Mutations in a nanobody designed against HicA

The site on HicA from Micromonosporaceae poses a mixed chemical problem: a strand offering backbone hydrogen bonds lies beside a helix bearing both hydrophobic and acidic side chains. A binder must cover the nonpolar surface while accommodating the polar groups around it. All structures and effects described here come from computation, and none was measured experimentally.

Target: MEIGEAMQLIAEEAERQGFLVRQTRSSMWHFRKGNDNWLVSPKDAGDVLEVLRVLISAGLDWSLHKEG

Starting nanobody: QVQLVESGGGLVQAGGSLRLSCAASGSLTGIRGRGWYRQAPGKQRELVAAISSGGTINYADSVKGRFTISRDNAKNTVYLQMNSLKPGDTAVYYCNLERRLRNIQIIYWGQGTQVTVSS

Computed backbone of the complex, before any changes:
């Protein structure tokens, strides 16, 4: 799966759960919930997993997407 | 996840002093810096003072010589000592904390504490 496809899935789920999400130029993404802001520029799968991890710690429920 | 709690705001006469505190809790790895910003009604939030993880300090020109940022790493707390306060310092003061994890920048803000300087 390409990084952009993975990030789109994360963004769509985050929006369903009340995050504000904007993709900016050059594969940069801005997530916001309450007072918190995440500015992310993932370069590889490890970066995508870290984005997911920090969003989960902020309340994102990813349980329906977990496949092990 | 990081939480920031400001305290120390209030009402003070011009020429007076206040000391703001901002305690951080939660996941405190990857800290790049801590700062104080303020926002007066109808204005954009502006930098007041910042301290980087390496100890570099920057102040807005309007507060140099009157305000001092400091930190206590054992308590995960930053302070803003505000002396010689002027009515123009009236604003809500916010602390922030910047983390960086790989290619992810995370900016946390406190809820804000009101500082009101009467003439």
């Amino acid at each position: 799966m390409e990084i952009g496809e993975a990030m789109q899935l994360i963004a769509e789920e985050a929006e369903r759960q009340g995050f504000l999400v904007r993709q900016t130029r050059s594969s940069m993404w801005h997530f916001r919930k309450g007072n918190d802001n995440w500015l992310v520029s993932p370069k590889d799968a490890g970066d995508v997993l870290e984005v997911l991890r920090v969003l989960i710690s902020a309340g994102l429920d990813w349980s329906l997407h977990k496949e092990g | 996840q990081v939480q920031l709690v400001e305290s120390g705001g209030g009402l003070v006469q011009a020429g007076g002093s206040l000391r703001l505190s901002c305690a951080a809790s939660g996941s405190l790895t990857g800290i790049r810096g801590r700062g104080w910003y303020r926002q007066a009604p109808g204005k954009q939030r502006e930098l007041v003072a910042a301290i980087s993880s390496g100890g570099t300090i920057n102040y807005a020109d309007s507060v140099k010589g009157r305000f001092t940022i400091s930190r206590d790493n054992a308590k995960n707390t930053v302070y803003l000592q505000m002396n010689s306060l002027k009515p123009g310092d009236t604003a809500v003061y916010y602390c922030n904390l910047e983390r960086r994890l790989r290619n992810i920048q995370i900016i946390y803000w406190g809820q804000g504490t009101q500082v009101t300087v009467s003439s």

Numbering is sequential along each chain, without an antibody scheme. In the starting model, the binder's CDR3 loop runs along the target strand, with binder residues 103, 105 and 107 pairing backbone to backbone with target S41, L39 and N37. Every mutation is in the binder and is made on the current lead, initially this starting design.

Variant 1 is N103R+Q105E+I107W. Besides their backbone pairing, N103 hydrogen-bonds to target D47 and Q105 rests against target L39. The combination is expected to enhance affinity and becomes the current lead. The pairing survives, R103 lies along target S41, K43 and D47, and W107 covers target N37 and L39, although E105 and R102 lose some packing. The larger side chains may bury more surface, but no single mutation can be credited.

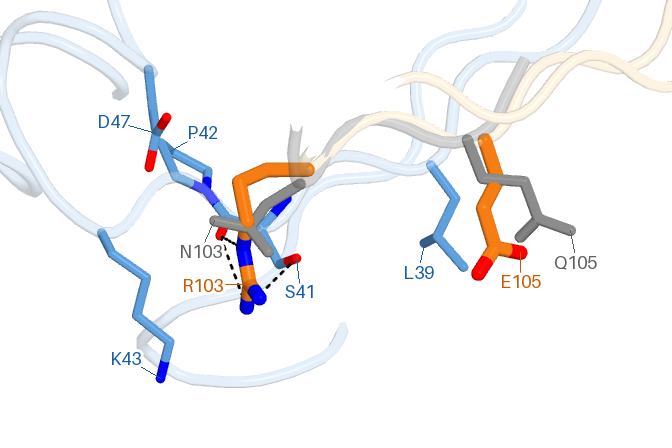
N103R and Q105E near target L39, S41, K43 and D47, with old side chains gray, new ones orange and target residues blue. Each close-up shows one of several predicted models, with close polar atoms joined by dashes; the text counts only contacts that most of the models share.

Variant 2, L101Q+Y108F, changes a leucine that grazes target E50 and V54 and a tyrosine lying against target D36. It is inferior by the score and is dropped. Q101 hydrogen-bonds to E50 and F108 still meets D36, but binder G110 loses a backbone hydrogen bond to target N35. The contacts do not clearly explain the decline.

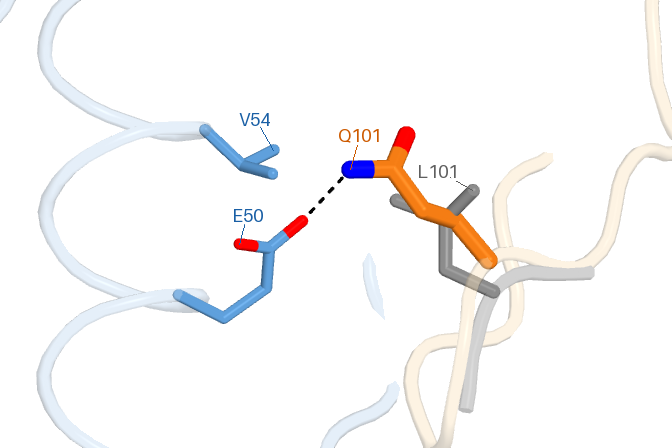
L101Q beside target E50 and V54.

Variant 3 is R103S+I104V+I106L. R103 spans target S41, K43 and D47, I104 nestles among target V40, E50, V51 and V54, and I106 touches target W38. This is expected to be a much weaker binder. No reliable complex emerges, perhaps because shortening two neighboring side chains removes too much contact.

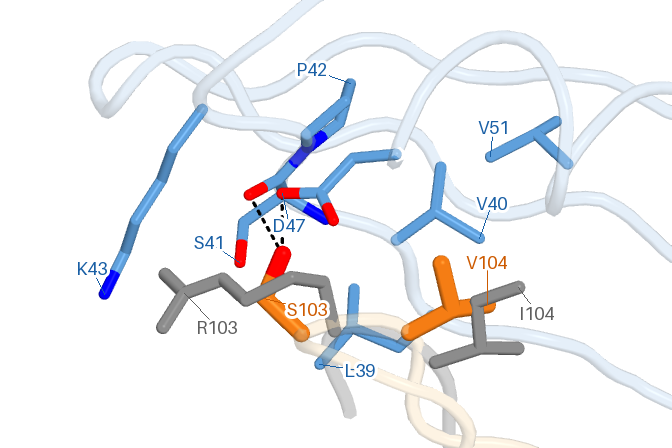
R103S and I104V with target V40, S41, D47 and V51.

Variant 4, R103H+I104H, places histidines at the arginine beside target D47 and the isoleucine against target V40 and V51. The pair is predicted to be very harmful, and the binder's placement becomes uncertain. A polar ring may suit the valine surface poorly, though the two effects cannot be separated.

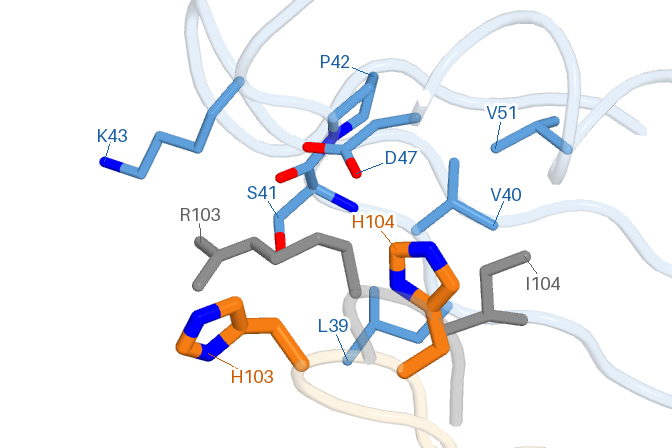
I104H and R103H, overlaid on the lead's pose, near target V40, S41, D47 and V51.

Variant 5, R103Y+I104D+E105Y, alters those two positions and the glutamate whose backbone pairs with target L39. Affinity is expected to fall sharply. There is no trustworthy model to inspect, but an aspartate among valines and near target E50 would plausibly suffer both desolvation and repulsion.

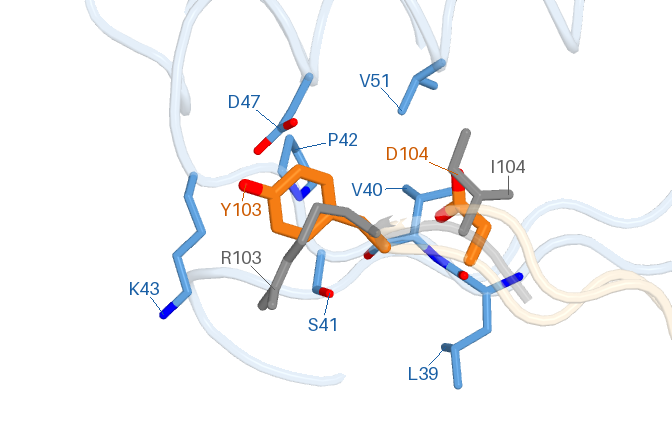
R103Y and I104D, overlaid on the lead's pose, near target V40, S41, D47 and V51.

In variant 6, R102Q+E105D, the original arginine forms a salt bridge with target D47 and the glutamate pairs with target L39. The result is far inferior by the score, with no well-defined binding mode. Glutamine cannot supply the positive charge, and aspartate generally favors strands less than glutamate does, so either could contribute.

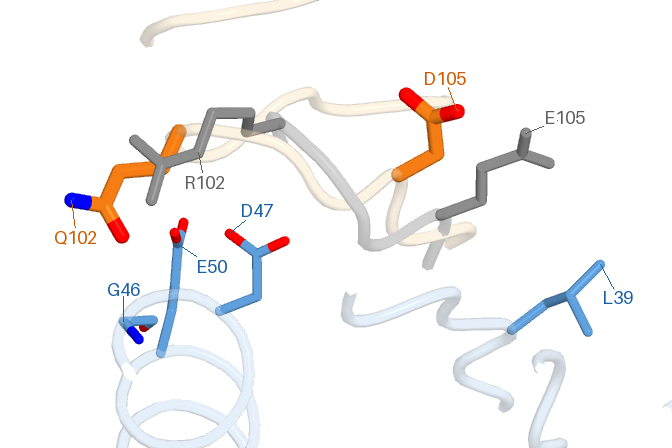
E105D and R102Q with target L39, D47 and E50.

Variant 7 carries only W107P, at a residue that pairs with the backbone of target N37 and covers N37 and L39. The mutation is expected to reduce affinity greatly, and the model finds no dependable arrangement. Proline lacks an amide hydrogen and restricts the backbone, so it probably disrupts pairing as well as removing the indole surface.

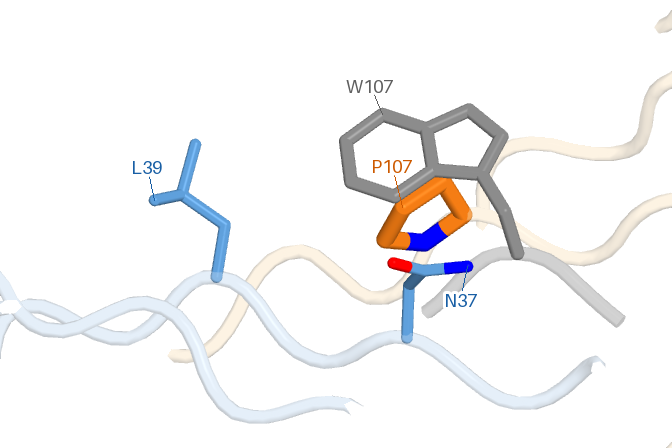
W107P beside target N37 and L39.

Variant 8, R103E, reverses the charge of the residue lying along target S41, K43 and D47. It is predicted to be very harmful and yields no credible complex. Although glutamate could attract K43, repulsion from D47 may matter more.

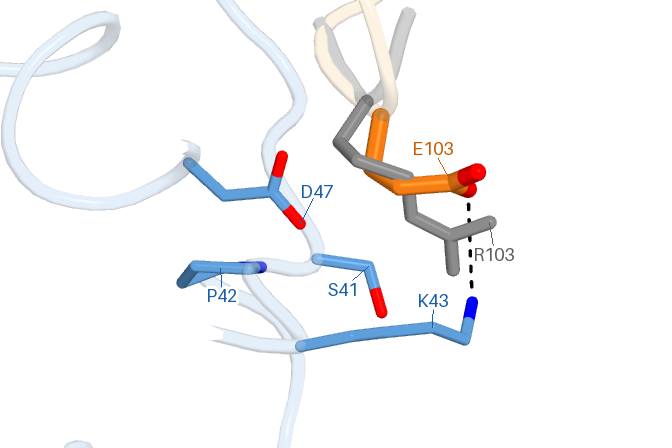
R103E near target S41, K43 and D47.

Variant 9 is R102S+R103K+I104L, changing both arginines near target D47 and the isoleucine on the target's valines. A much weaker binder is expected, and its position is unresolved. Two mutations are conservative, but serine cannot keep the salt bridge; the responsibility cannot be apportioned.

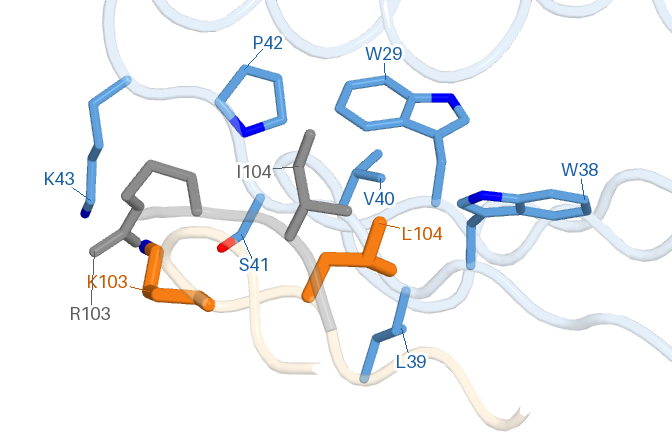
I104L and R103K, overlaid on the lead's pose, near target W38, V40, S41 and K43.

Variant 10 is T56S+Y108H. T56, in CDR2, has no consistent contact with the target, while Y108 leans on target D36. This variant is superior by the score and becomes the current lead. H108 hydrogen-bonds to D36, I104 reaches target W38, W107 reaches target H30, and binder W109 takes over from G110 in bonding to target N35. S56 remains without steady contacts, which makes the histidine the likelier cause, though it is not tested alone.

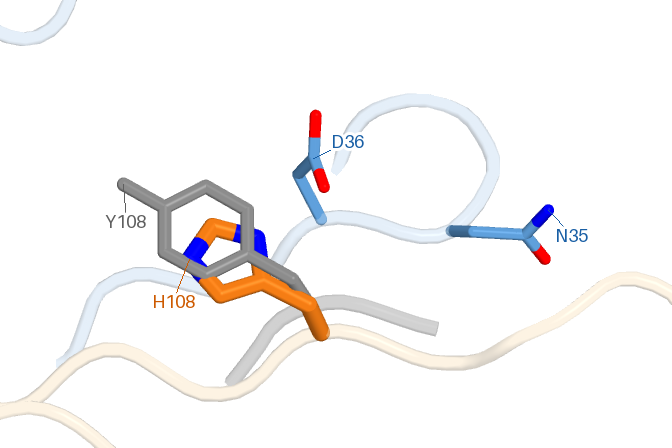
Y108H beside target N35 and D36.

Variant 11, R103K+I104F+I106L, changes the arginine paired with target S41 and both isoleucines that touch target W38. It is expected to reduce affinity substantially. F104 and L106 keep their predecessors' partners, whereas K103 retains only D47, losing K43 and the S41 backbone pairing. That end of the strand seems to loosen, whether through the lysine or the bulkier phenylalanine next door.

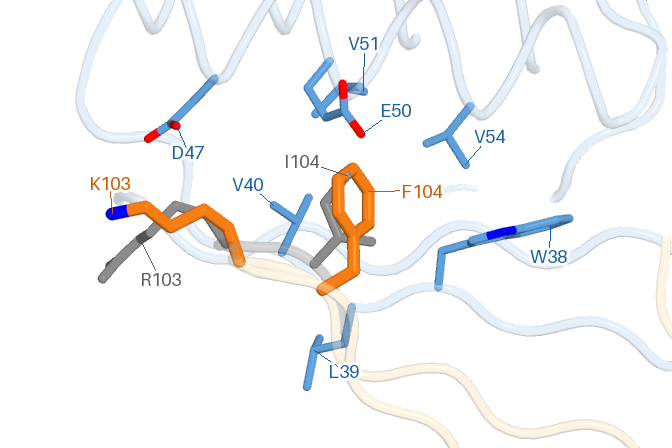
I104F and R103K with target W38, V40, D47, V51 and V54.

Variant 12, R103N+W107K, restores the starting residue beside target S41 and D47 and replaces the tryptophan covering target H30, N37 and L39. By the score it is far inferior. Both positions keep their backbone pairing and N103 hydrogen-bonds to D47, but N103 no longer lies against S41 and K43, and K107 loses the tryptophan's packing. Backbone pairing thus appears to need side-chain support.

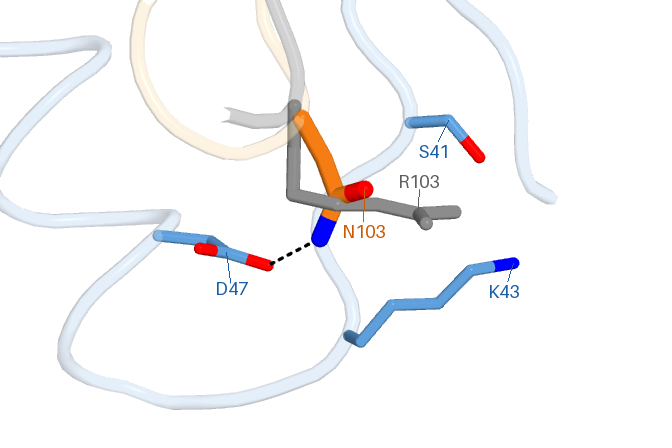
R103N near target S41, K43 and D47.

Variant 13 is R103G+I106P, at residues that contact target S41, K43 and D47 and target W38, respectively. The changes are predicted to be severely harmful, leaving no convincing bound structure. Glycine and proline are both poor strand formers and may unsettle the extended CDR3.

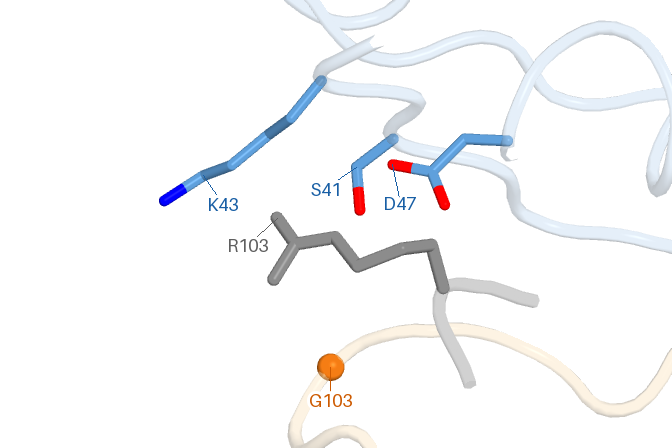
R103G, overlaid on the lead's pose, near target S41, K43 and D47.

Variant 14 has the single mutation R103D, where arginine sits near the like-charged target K43 and against target D47. It is expected to be a far weaker binder. D103 forms a salt bridge with K43, but approaches D47 and loses the backbone pairing with S41, while I104 and W107 each give up some packing. As with glutamate, an acid here seems to cost more than K43 can repay.

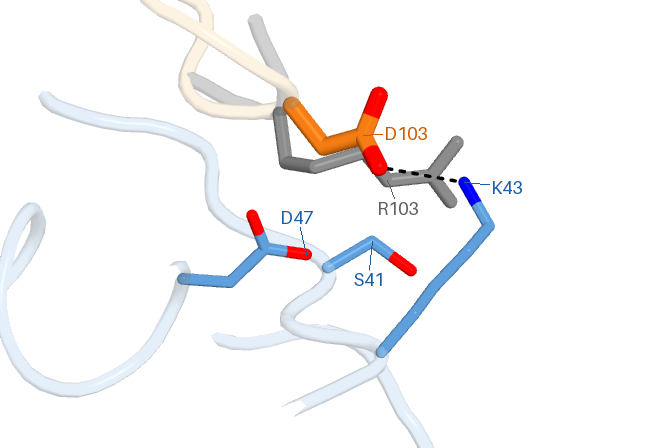
R103D near target S41, K43 and D47.

Variant 15, R103L+I104K+E105Y, rewrites the stretch that touches target S41, the valine patch and L39. A large loss of affinity is predicted, with no reliable docking. Placing a charged lysine on the hydrophobic patch is a plausible cause, though all three mutations remain suspects.

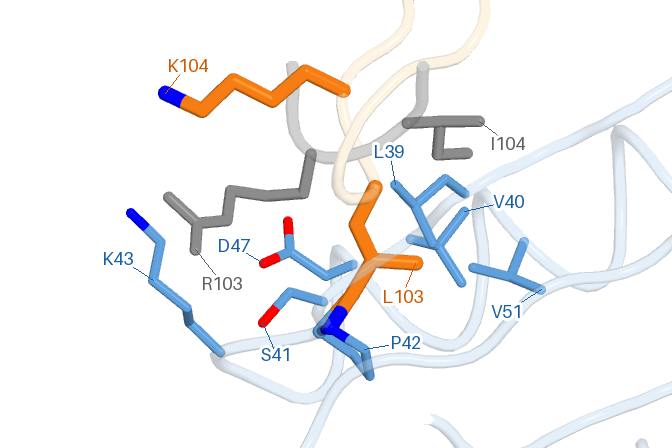
R103L and I104K with target V40, S41, D47 and V51.

Variant 16 is E105W alone. In the current lead, the glutamate pairs with the backbone of target L39 and also touches its side chain. The mutation is predicted to be helpful, and this variant becomes the current lead. W105 keeps the same contacts, so the reason is inferred from chemistry: an indole should cover leucine better than a carboxylate does.

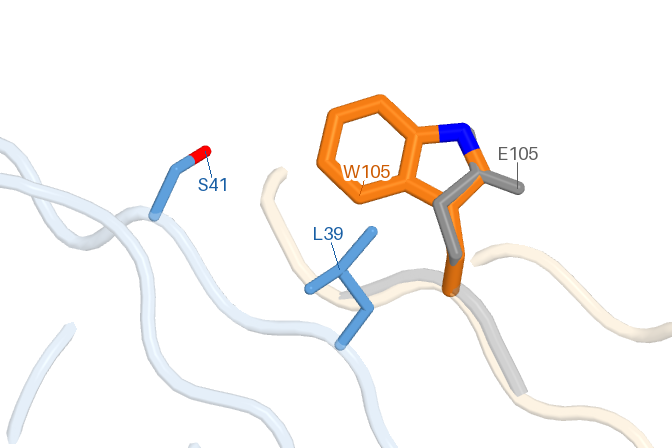
E105W beside target L39 and S41.

Variant 17 is R103Y+I106Y+W107L. The arginine meets target S41, K43 and D47, the isoleucine target W38, and the tryptophan target H30, N37 and L39. Affinity is expected to be much reduced. Y106 gains target V54, but I104 loses both V54 and W38, Y103 leaves D47, and L107 keeps only its backbone pairing. The tyrosine at 106 may crowd I104, adding to the packing lost elsewhere.

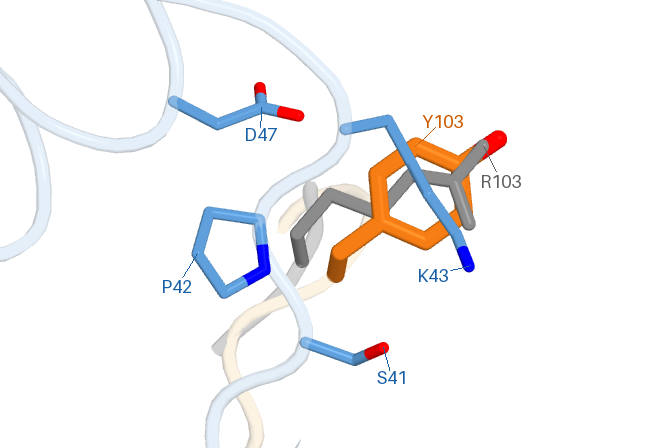
R103Y near target S41, K43 and D47.

The best design is variant 16, which carries T56S+N103R+Q105W+I107W+Y108H relative to the start. It is far superior to the start by the score, and its interface is modelled with confidence.

Final nanobody: QVQLVESGGGLVQAGGSLRLSCAASGSLTGIRGRGWYRQAPGKQRELVAAISSGGSINYADSVKGRFTISRDNAKNTVYLQMNSLKPGDTAVYYCNLERRLRRIWIWHWGQGTQVTVSS

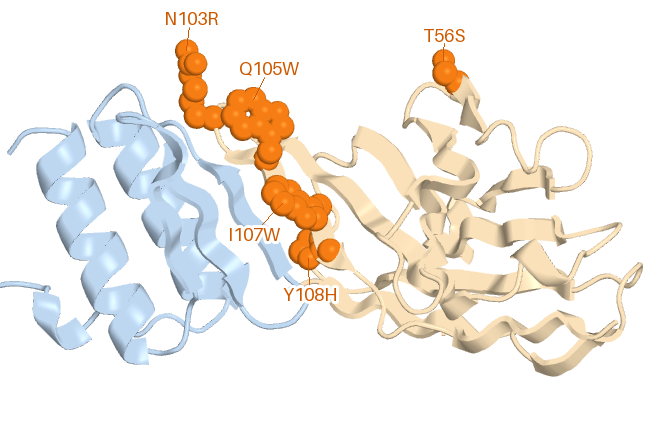
The final complex, with the target pale blue, the binder pale orange and side chains differing from the start as orange spheres.

The predictions favor a binder that extends the target's sheet, with positions 103, 105, 107 and 109 pairing with target S41, L39, N37 and N35. They favor tryptophan at 105 and 107 to cover target L39, N37 and H30, and isoleucine at 104 and 106 against target W38, with 104 also reaching the helix valines. At the polar margins they favor arginine at 102 and 103 near target D47, and histidine at 108 for target D36. Only the preferences at 103, 105 and 107 have support from single mutations; the rest come from combinations. They argue against acids at 103 and proline within the paired strand and, less directly, against polar or charged residues at 104 and giving up the salt bridge at 102.